The starting design is a 70-residue helical minibinder modelled against shikimate kinase. Every structure here is computed, and each verdict on binding comes from a predicted interface rather than a measurement.

Target sequence: METLAAAARNIVLIGMPGSGKSTIGALLARELAMPFIDTDLVLETREGRPLQQILDERGVTAFLALEESLLLSLNLAGHVVSTGGSAVYSPRAMGHLGKRGVVVFLDASLPVLRKRILNMGNRGIVLAPGRTLDDLYAERKPLYERYADLRISCDQDGPQKVLRKLLQELEIWSGPSKTA

Starting design: MHKKEFKEFYKKLISLLKRYGYDVDDLKIVESTFKGLGPVFMDKHNIPHTDENFEKFLKLFKKLYREYMQ

This is the structural model for those sequences.
Amino acid sequence: METLAAAARNIVLIGMPGSGKSTIGALLARELAMPFIDTDLVLETREGRPLQQILDERGVTAFLALEESLLLSLNLAGHVVSTGGSAVYSPRAMGHLGKRGVVVFLDASLPVLRKRILNMGNRGIVLAPGRTLDDLYAERKPLYERYADLRISCDQDGPQKVLRKLLQELEIWSGPSKTA
Amino acid sequence: MHKKEFKEFYKKLISLLKRYGYDVDDLKIVESTFKGLGPVFMDKHNIPHTDENFEKFLKLFKKLYREYMQ
């Protein structure tokens, strides 16, 4: 049953670049017959240029402000939302997204992230000069944990198994059901 | 009305989905993302967000998808 969709609640995916937010988000949206939005896609579409170019030209602070402004402008109901990895730097944006949704942390370990990021290319990863993926991971993981309603480990499972785990947890989270 | 601009939007969207790693050969995935991004096109072109307009562009989107993805 699609209890979350019927209540017009969003399912908001957070996590590091390479954690599977886009893959799992699209599969989840398909399974639940919900619209899917990738906030990095929306931002890039509105700006008319790649996010890495925005980051290179305007810097991290300006990029984060632009991302925050976009997220605050979204008035979504019943969507699966994939966020950029840096969304958690904005308490205002996270509060806004969480108001009508369940926040799900797709938790992938650092070794898994390194492998996946090598294959992803440059998709607007927010890194200050001289910072490493390890630095970013250590900085962001406490924020993902702080904002998440649910945490799904992604390390050793293919996308379909991760999807099944997520569907099970969403069922539990959405409230009690009567069982014999 | 707006067919030429929508065709260009379609091409950019498919290219963007590929770059982000989405499976563009799966119509259900592509359609789901269009449902989220179609309003961006409509806003850019000052097209009212009515059910009629959304369904019109969704139908055009599916037609272009079949034409280009065969």
């Amino acid at each position: 049953m699609e209890t979350l969709a019927a209540a017009a609640r969003n399912i908001v995916l957070i996590g590091m670049p390479g954690s599977g937010k886009s893959t799992i988000g699209a599969l989840l949206a398909r399974e639940l017959a919900m619209p899917f939005i990738d906030t990095d896609l929306v931002l890039e579409t509105r700006e008319g240029r790649p996010l890495q170019q925005i980051l290179d030209e305007r810097g991290v602070t300006a990029f984060l402000a632009l991302e925050e402004s976009l997220l605050l402008s979204l008035n979504l109901a019943g969507h699966v939302v994939s966020t950029g990895g840096s969304a958690v730097y904005s308490p205002r944006a996270m509060g806004h997204l969480g108001k009508r949704g369940v926040v799900v942390f797709l938790d992938a370990s650092l070794p898994v992230l390194r492998k996946r990021i090598l294959n992803m290319g440059n998709r607007g990863i927010v890194l200050a000069p001289g910072r490493t993926l390890d630095d970013l991971y250590a900085e962001r993981k406490p924020l993902y944990e702080r904002y998440a309603d649910l945490r799904i480990s992604c390390d050793q499972d293919g996308p379909q198994k991760v999807l099944r785990k997520l569907l099970q947890e969403l069922e539990i989270w959405s409230g009690p059901s009567k069982t014999a | 009305m707006h067919k030429k601009e929508f065709k260009e939007f379609y091409k950019k969207l498919i290219s963007l989905l590929k770059r982000y790693g989405y499976d563009v050969d799966d119509l259900k995935i592509v359609e789901s993302t269009f449902k989220g991004l179609g309003p961006v096109f409509m806003d850019k072109h000052n097209i009212p967000h009515t059910d009629e307009n959304f369904e019109k562009f969704l139908k055009l989107f599916k037609k272009l998808y079949r034409e280009y993805m065969q």

The binder sits with its first two helices and their connecting loop against the kinase. The first helix faces the target's Asp40, Leu41 and Glu44. The loop reaches toward the target's Asp38 and Arg30, and the second helix runs past the strand carrying the target's Phe36 to its Val42 and Thr45. Each round alters the current lead, initially this design, and is compared with it.

## Round 1: positions 22 and 28

Q: What happens if we change the binder's tyrosine 22 to arginine and lysine 28 to isoleucine? Tyr22 lies against the target's Ser22, Ala26, Phe36, Asp38 and Leu41 and hydrogen-bonds to Asp38. Lys28 rests on the target's Arg30.

A: Predicted binding is greatly reduced, and the binder cannot be placed reliably. A flexible, charged arginine may fill the ring's space poorly, though either substitution could be responsible.

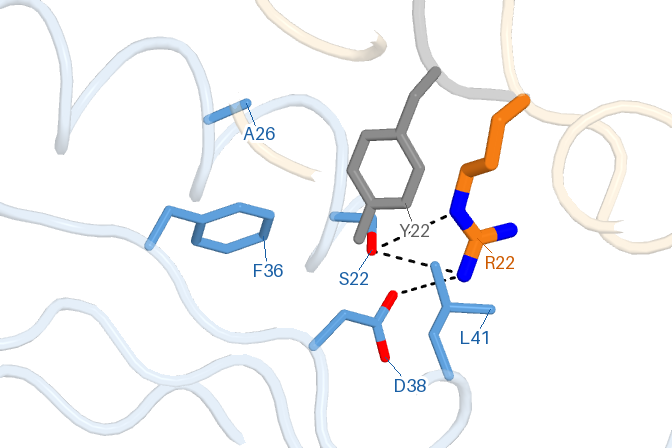
Tyrosine 22 to arginine near the target's Ser22, Ala26, Phe36, Asp38 and Leu41, with the old side chain gray, the new one orange and target residues blue. Here and below, any dashes link polar atoms that lie close in one sampled model; some don't hold up in repeat predictions, and the text doesn't count them.

## Round 2: positions 9 and 22

Q: Suppose we change the binder's phenylalanine 9 to histidine and tyrosine 22 to phenylalanine. Phe9 only grazes the target's Thr45, while Tyr22 bonds to the target's Asp38. What follows?

A: The modelled interface deteriorates sharply, leaving no trustworthy pose. Phenylalanine keeps the ring but lacks the hydroxyl, suggesting that the hydrogen bond matters. The more polar His9 might also disturb the binder's own packing.

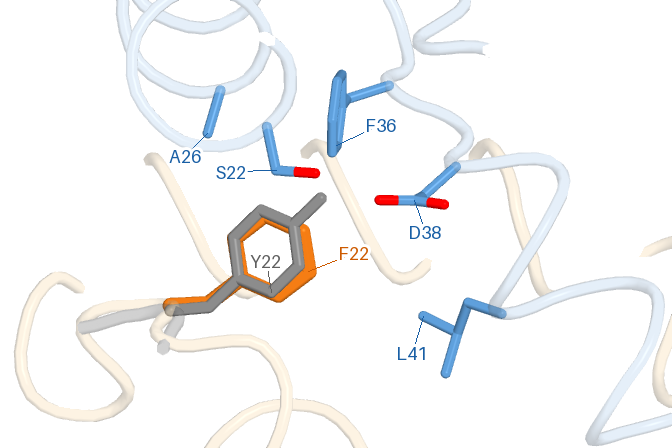
Tyrosine 22 to phenylalanine beside the target's Ser22, Ala26, Phe36, Asp38 and Leu41.

## Round 3: position 37

Q: The binder's Leu37 sits against the target's Leu41 and Val42. What does leucine 37 to glutamate do?

A: It is predicted to impair binding severely, and no dependable arrangement emerges. The likely cost is pressing a carboxylate against hydrocarbon side chains, which cannot replace the water it gives up.

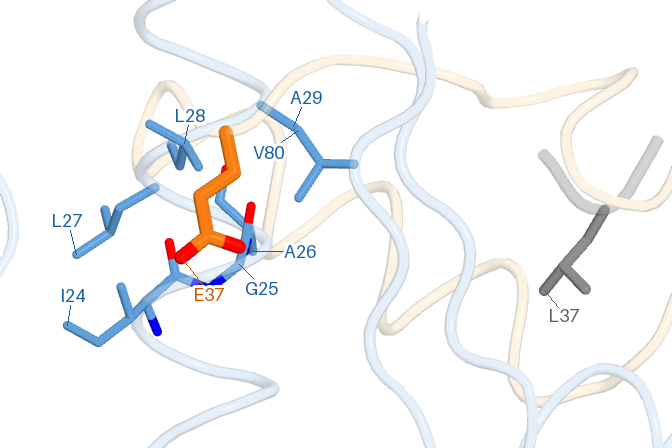
Leucine 37 to glutamate, with the variant overlaid on the earlier pose and the target's Ile24 through Ala29 and Val80 drawn.

## Round 4: position 9

Q: How about the binder's phenylalanine 9 to methionine, where the ring just brushes the target's Thr45?

A: Predicted binding is essentially unchanged. Met9 makes no lasting target contact, although the binder's Lys44 gains a hydrogen bond to the backbone of the target's Thr45. This peripheral position seems to accept another hydrophobic residue. The lead keeps Phe9.

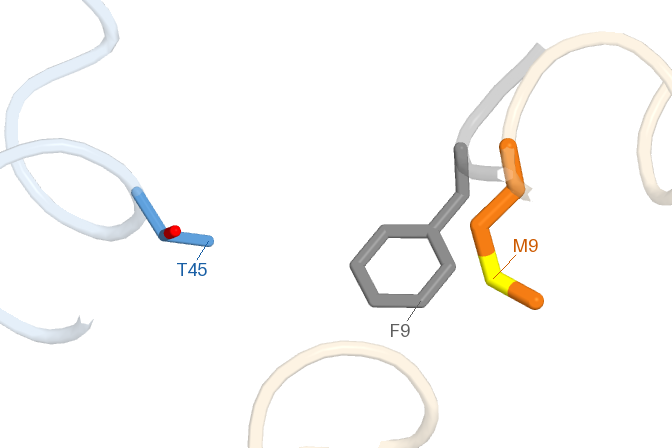
Phenylalanine 9 to methionine near the target's Thr45.

## Round 5: positions 16 and 20

Q: The binder's Leu16 touches the target's Leu41 and Glu44. Its Tyr20 lies on the target's Asp40 and Leu41, hydrogen-bonds to Glu44 and has a backbone hydrogen bond with Arg123. What comes of leucine 16 to lysine with tyrosine 20 to lysine?

A: Predicted affinity is about the same. Both lysines touch the target's Leu41, and Lys20 forms salt bridges with its Asp38 and Asp40. Pairing charges on this acidic patch plausibly offsets the lost tyrosine contacts. Neither substitution is kept.

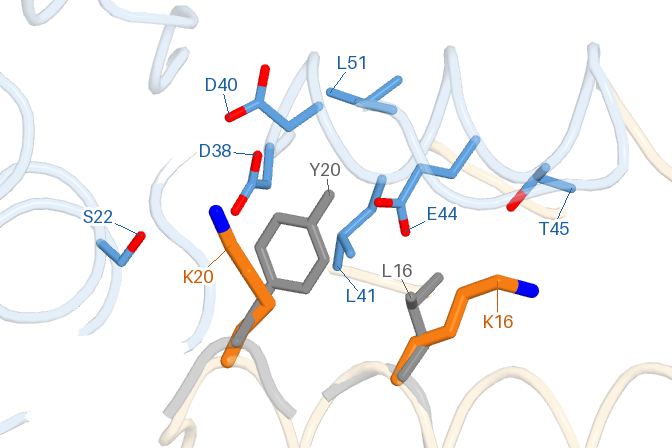
Tyrosine 20 to lysine and leucine 16 to lysine around the target's Asp38, Asp40, Leu41 and Glu44.

## Round 6: position 20

Q: And if we change the binder's tyrosine 20 to glutamine, again replacing the ring that meets the target's Asp40, Leu41 and Glu44?

A: Predicted affinity is much lower, and the binder's placement becomes uncertain. Glutamine can hydrogen-bond, but it offers neither tyrosine's broad surface nor lysine's positive charge, which may be why it suits this patch poorly.

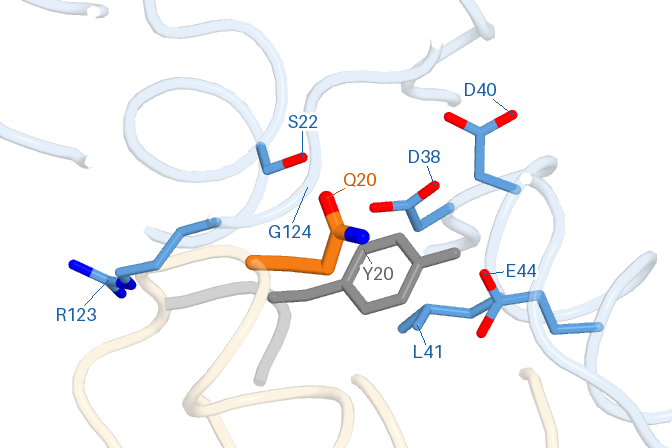
Tyrosine 20 to glutamine near the target's Asp38, Asp40, Leu41, Glu44 and Arg123.

## Round 7: position 17

Q: The binder's Leu17 has only glancing contact with the target's Leu41. What is the effect of leucine 17 to isoleucine?

A: Predicted binding is reduced. Ile17 grazes the same residue, and the binder's Tyr20 even gains contact with the target's Asp38 and a hydrogen bond to the backbone of Asp40. The contacts do not explain the loss. Perhaps isoleucine, branching close to the backbone, fits this helix less well.

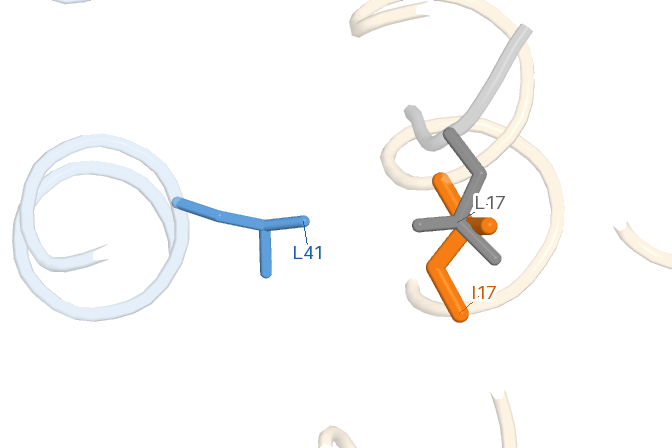
Leucine 17 to isoleucine beside the target's Leu41.

## Round 8: position 37

Q: Return to the binder's Leu37, lying on the target's Leu41 and Val42. How does leucine 37 to methionine fare?

A: The modelled interface improves greatly, and this becomes the current lead. Met37 touches the same residues, while the binder's Tyr22 loses contact with the target's Leu41, so new partners do not account for the gain. Methionine is nonpolar, unlike glutamate, and longer and more flexible than leucine, so it may mould better to this surface.

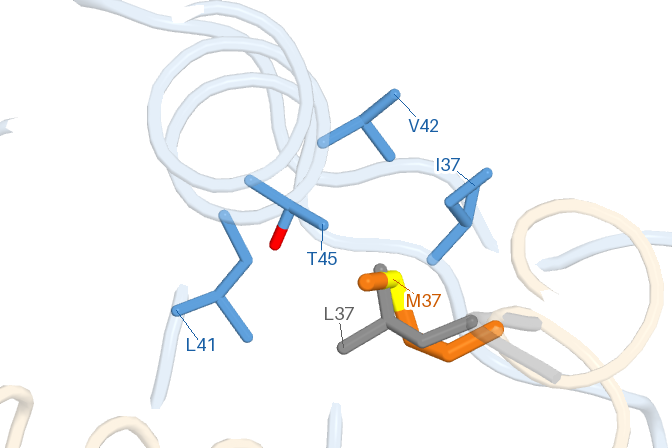
Leucine 37 to methionine near the target's Ile37, Leu41, Val42 and Thr45.

## Round 9: positions 32 and 40

Q: In the current lead, Ser32 shares a backbone hydrogen bond with the target's Phe36, and Val40 rests on the target's Val42. What do serine 32 to glutamine and valine 40 to glutamate bring?

A: Together they are predicted to improve binding, and both are carried forward. Gln32 keeps the backbone bond and reaches the target's Ala29, Ala33 and Met34. Glu40 still touches the target's Val42 and adds a salt bridge with its Arg46. Either the wider packing or the charge pair could contribute.

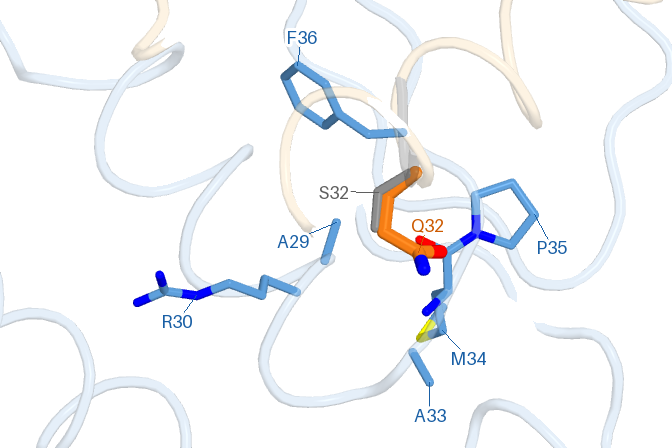
Serine 32 to glutamine among the target's Ala29, Ala33, Met34 and Phe36.

## Round 10: positions 28 and 33

Q: The binder's Lys28 leans on the target's Arg30, and its Thr33 scarcely reaches the target's Phe36. What if we try lysine 28 to tyrosine and threonine 33 to tryptophan?

A: Predicted binding is strongly reduced. Tyr28 stays against the target's Arg30 and hydrogen-bonds to its backbone, while Trp33 spreads over the target's Phe36, Ile37, Asp38 and Leu41. But the binder's Tyr22, Ile29 and Gln32 lose contact with the target's Ala26, Arg30 and Ala29, respectively. The added bulk may prop the binder away from that helix.

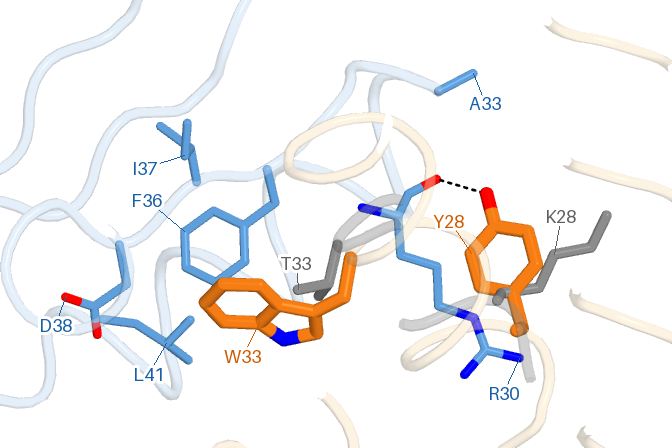
Threonine 33 to tryptophan and lysine 28 to tyrosine near the target's Arg30, Phe36, Ile37, Asp38 and Leu41.

## Round 11: positions 29 and 40

Q: The binder's Ile29 covers the target's Ala26 and Arg30, and its Glu40 meets the target's Val42 and Arg46. Where do isoleucine 29 to valine and glutamate 40 to alanine leave us?

A: Predicted affinity is far lower. Val29 only skims its partners, and Ala40 has no persistent target contact. Both side chains seem too short, although we cannot divide the cost between lost packing and the lost salt bridge.

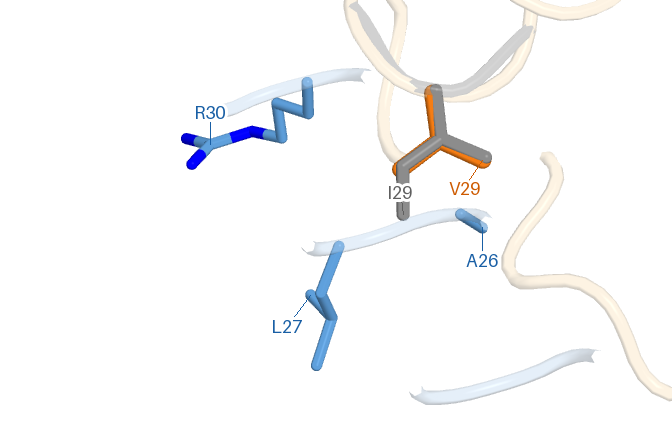
Isoleucine 29 to valine near the target's Ala26, Leu27 and Arg30.

## Round 12: positions 33 and 51

Q: The binder's Thr33 lightly touches the target's Phe36, while Asp51, in its third helix, has no regular target contact. What results from threonine 33 to isoleucine with aspartate 51 to lysine?

A: Predicted binding is improved, and the pair joins the current lead. Ile33 settles against the target's Phe36, and Lys51 remains out of contact. Isoleucine plausibly adds nonpolar surface without tryptophan's bulk, though an indirect effect of the charge reversal is also possible.

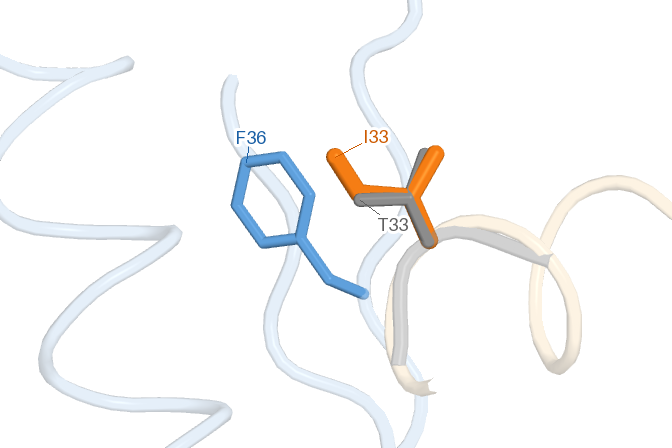
Threonine 33 to isoleucine beside the target's Phe36.

## Round 13: position 32

Q: The binder's Gln32 touches the target's Ala29, Ala33 and Met34, with a backbone bond to Phe36. What does glutamine 32 to alanine change?

A: Predicted binding is about unchanged, and the lead retains Gln32. Ala32 loses the packing but preserves the backbone bond, while the binder's Leu16, Tyr20 and Met37 gain contacts with the target's Leu41, Glu44 and Thr45, respectively. The glutamine side chain appears dispensable here, which hints that Glu40 mattered more in round 9.

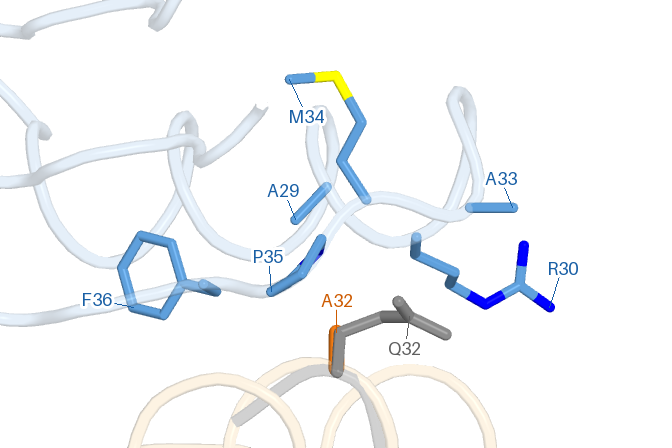
Glutamine 32 to alanine near the target's Ala29, Ala33, Met34 and Phe36.

## Round 14: positions 22 and 26

Q: The binder's Tyr22 now hydrogen-bonds to the target's Ser22 and Asp38 and lies against Ala26 and Phe36. Its Asp26 forms a salt bridge with the target's Arg30. What about tyrosine 22 to leucine plus aspartate 26 to asparagine?

A: The modelled interface deteriorates drastically, with no credible pose. Leucine has no hydroxyl and asparagine no charge, so the loop probably loses its polar hold on the target.

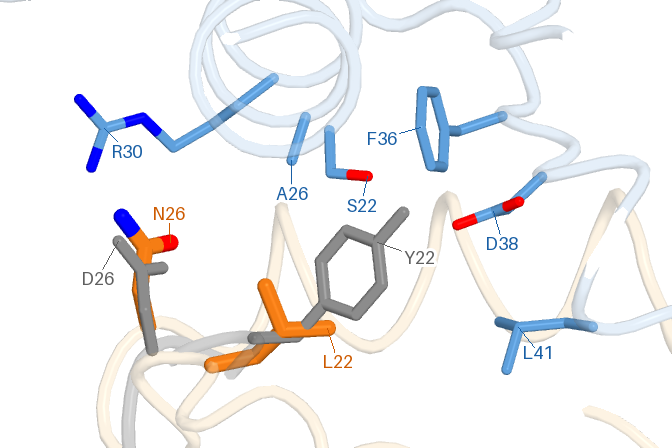
Tyrosine 22 to leucine and aspartate 26 to asparagine, overlaid on the earlier pose with the target's Ser22, Ala26, Arg30, Phe36 and Asp38.

## Round 15: positions 19 and 26

Q: The binder's Arg19 and Asp26 form salt bridges with the target's Glu44 and Arg30, respectively. How do arginine 19 to glutamate and aspartate 26 to tyrosine play out?

A: They are predicted to impair binding heavily. The binder adopts another pose, where neither new residue keeps a target contact. Both charge pairs are gone, and in the former pose Glu19 would probably repel the target's Glu44.

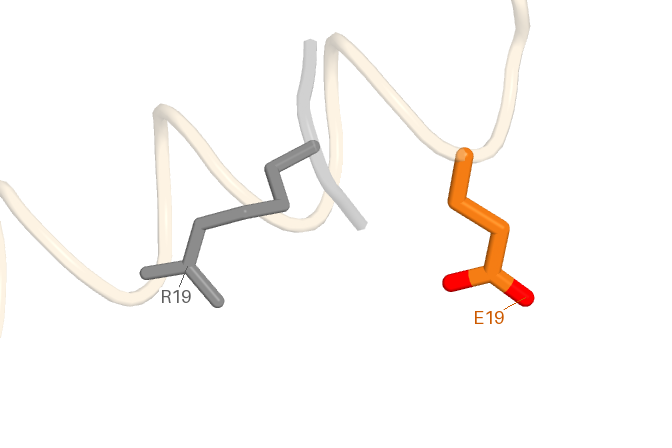
Arginine 19 to glutamate, with the earlier binder overlaid on the variant's pose and no target residue near enough to draw.

## Round 16: positions 20 and 37

Q: The binder's Tyr20 touches the target's Asp40 and Leu41 and bonds to Glu44, while its Met37 spans the target's Leu41 and Val42. What follows from tyrosine 20 to leucine and methionine 37 to valine?

A: Predicted affinity is lower. Both new residues touch the target's Leu41, as do the binder's Leu13, Leu16 and Leu17, and Leu20 makes a backbone hydrogen bond with the target's Arg123. That apparently cannot compensate for Leu20 missing the target's acids and Val37 missing its Val42.

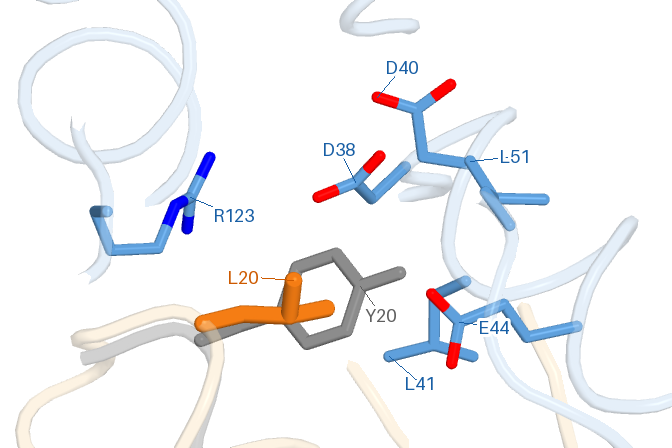
Tyrosine 20 to leucine near the target's Asp40, Leu41, Glu44 and Arg123.

## Round 17: positions 15 and 56

Q: Neither Ser15 nor Lys56 of the binder holds a consistent target contact. What do serine 15 to glutamate and lysine 56 to tyrosine do?

A: Predicted binding is effectively unchanged. Neither new side chain engages the target, which likely explains the indifference, and the lead stays as it is.

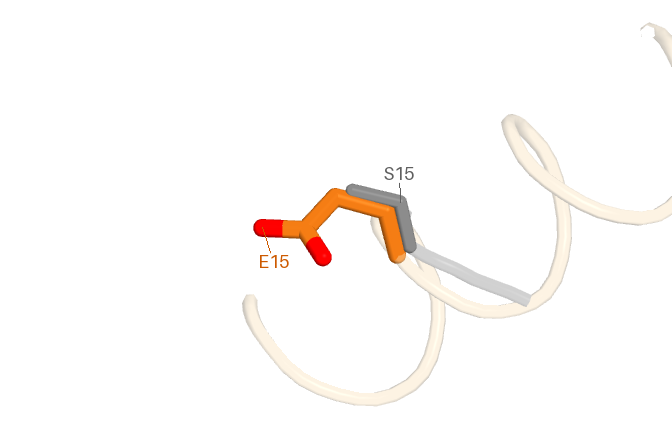
Serine 15 to glutamate, with no target residue close enough to draw.

## What this target wants

The best design is the lead from round 12, carrying Gln32, Ile33, Met37, Glu40 and Lys51. Its modelled interface is confident, and its predicted binding is greatly improved over the start.

Final design: MHKKEFKEFYKKLISLLKRYGYDVDDLKIVEQIFKGMGPEFMDKHNIPHTKENFEKFLKLFKKLYREYMQ

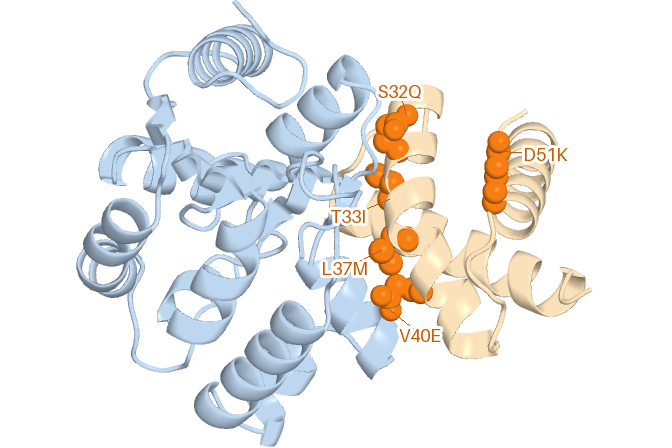
The final complex, with the target pale blue, the binder pale orange and side chains that differ from the start as orange spheres.

The predictions favor nonpolar packing flanked by matched charges. The clearest preference is methionine at binder position 37, over the target's Leu41 and Val42. Isoleucines at binder positions 29 and 33 appear to suit the target's Ala26 and Phe36. The binder's Tyr22 is worth keeping for its ring and its hydrogen bonds to the target's Ser22 and Asp38, although it was only replaced alongside other substitutions.

Binder position 20 favors tyrosine against the target's acidic patch, with lysine tolerated in company with Lys16. The binder's Arg19, Asp26 and Glu40 complement the target's Glu44, Arg30 and Arg46. Position 32 bonds through its backbone and allows a small side chain.

The predictions disfavor glutamate at binder position 37, glutamine at 20 and isoleucine at 17. Paired substitutions also warn against bulky rings at 28 and 33, shortening 29 and 40, and removing the salt bridges.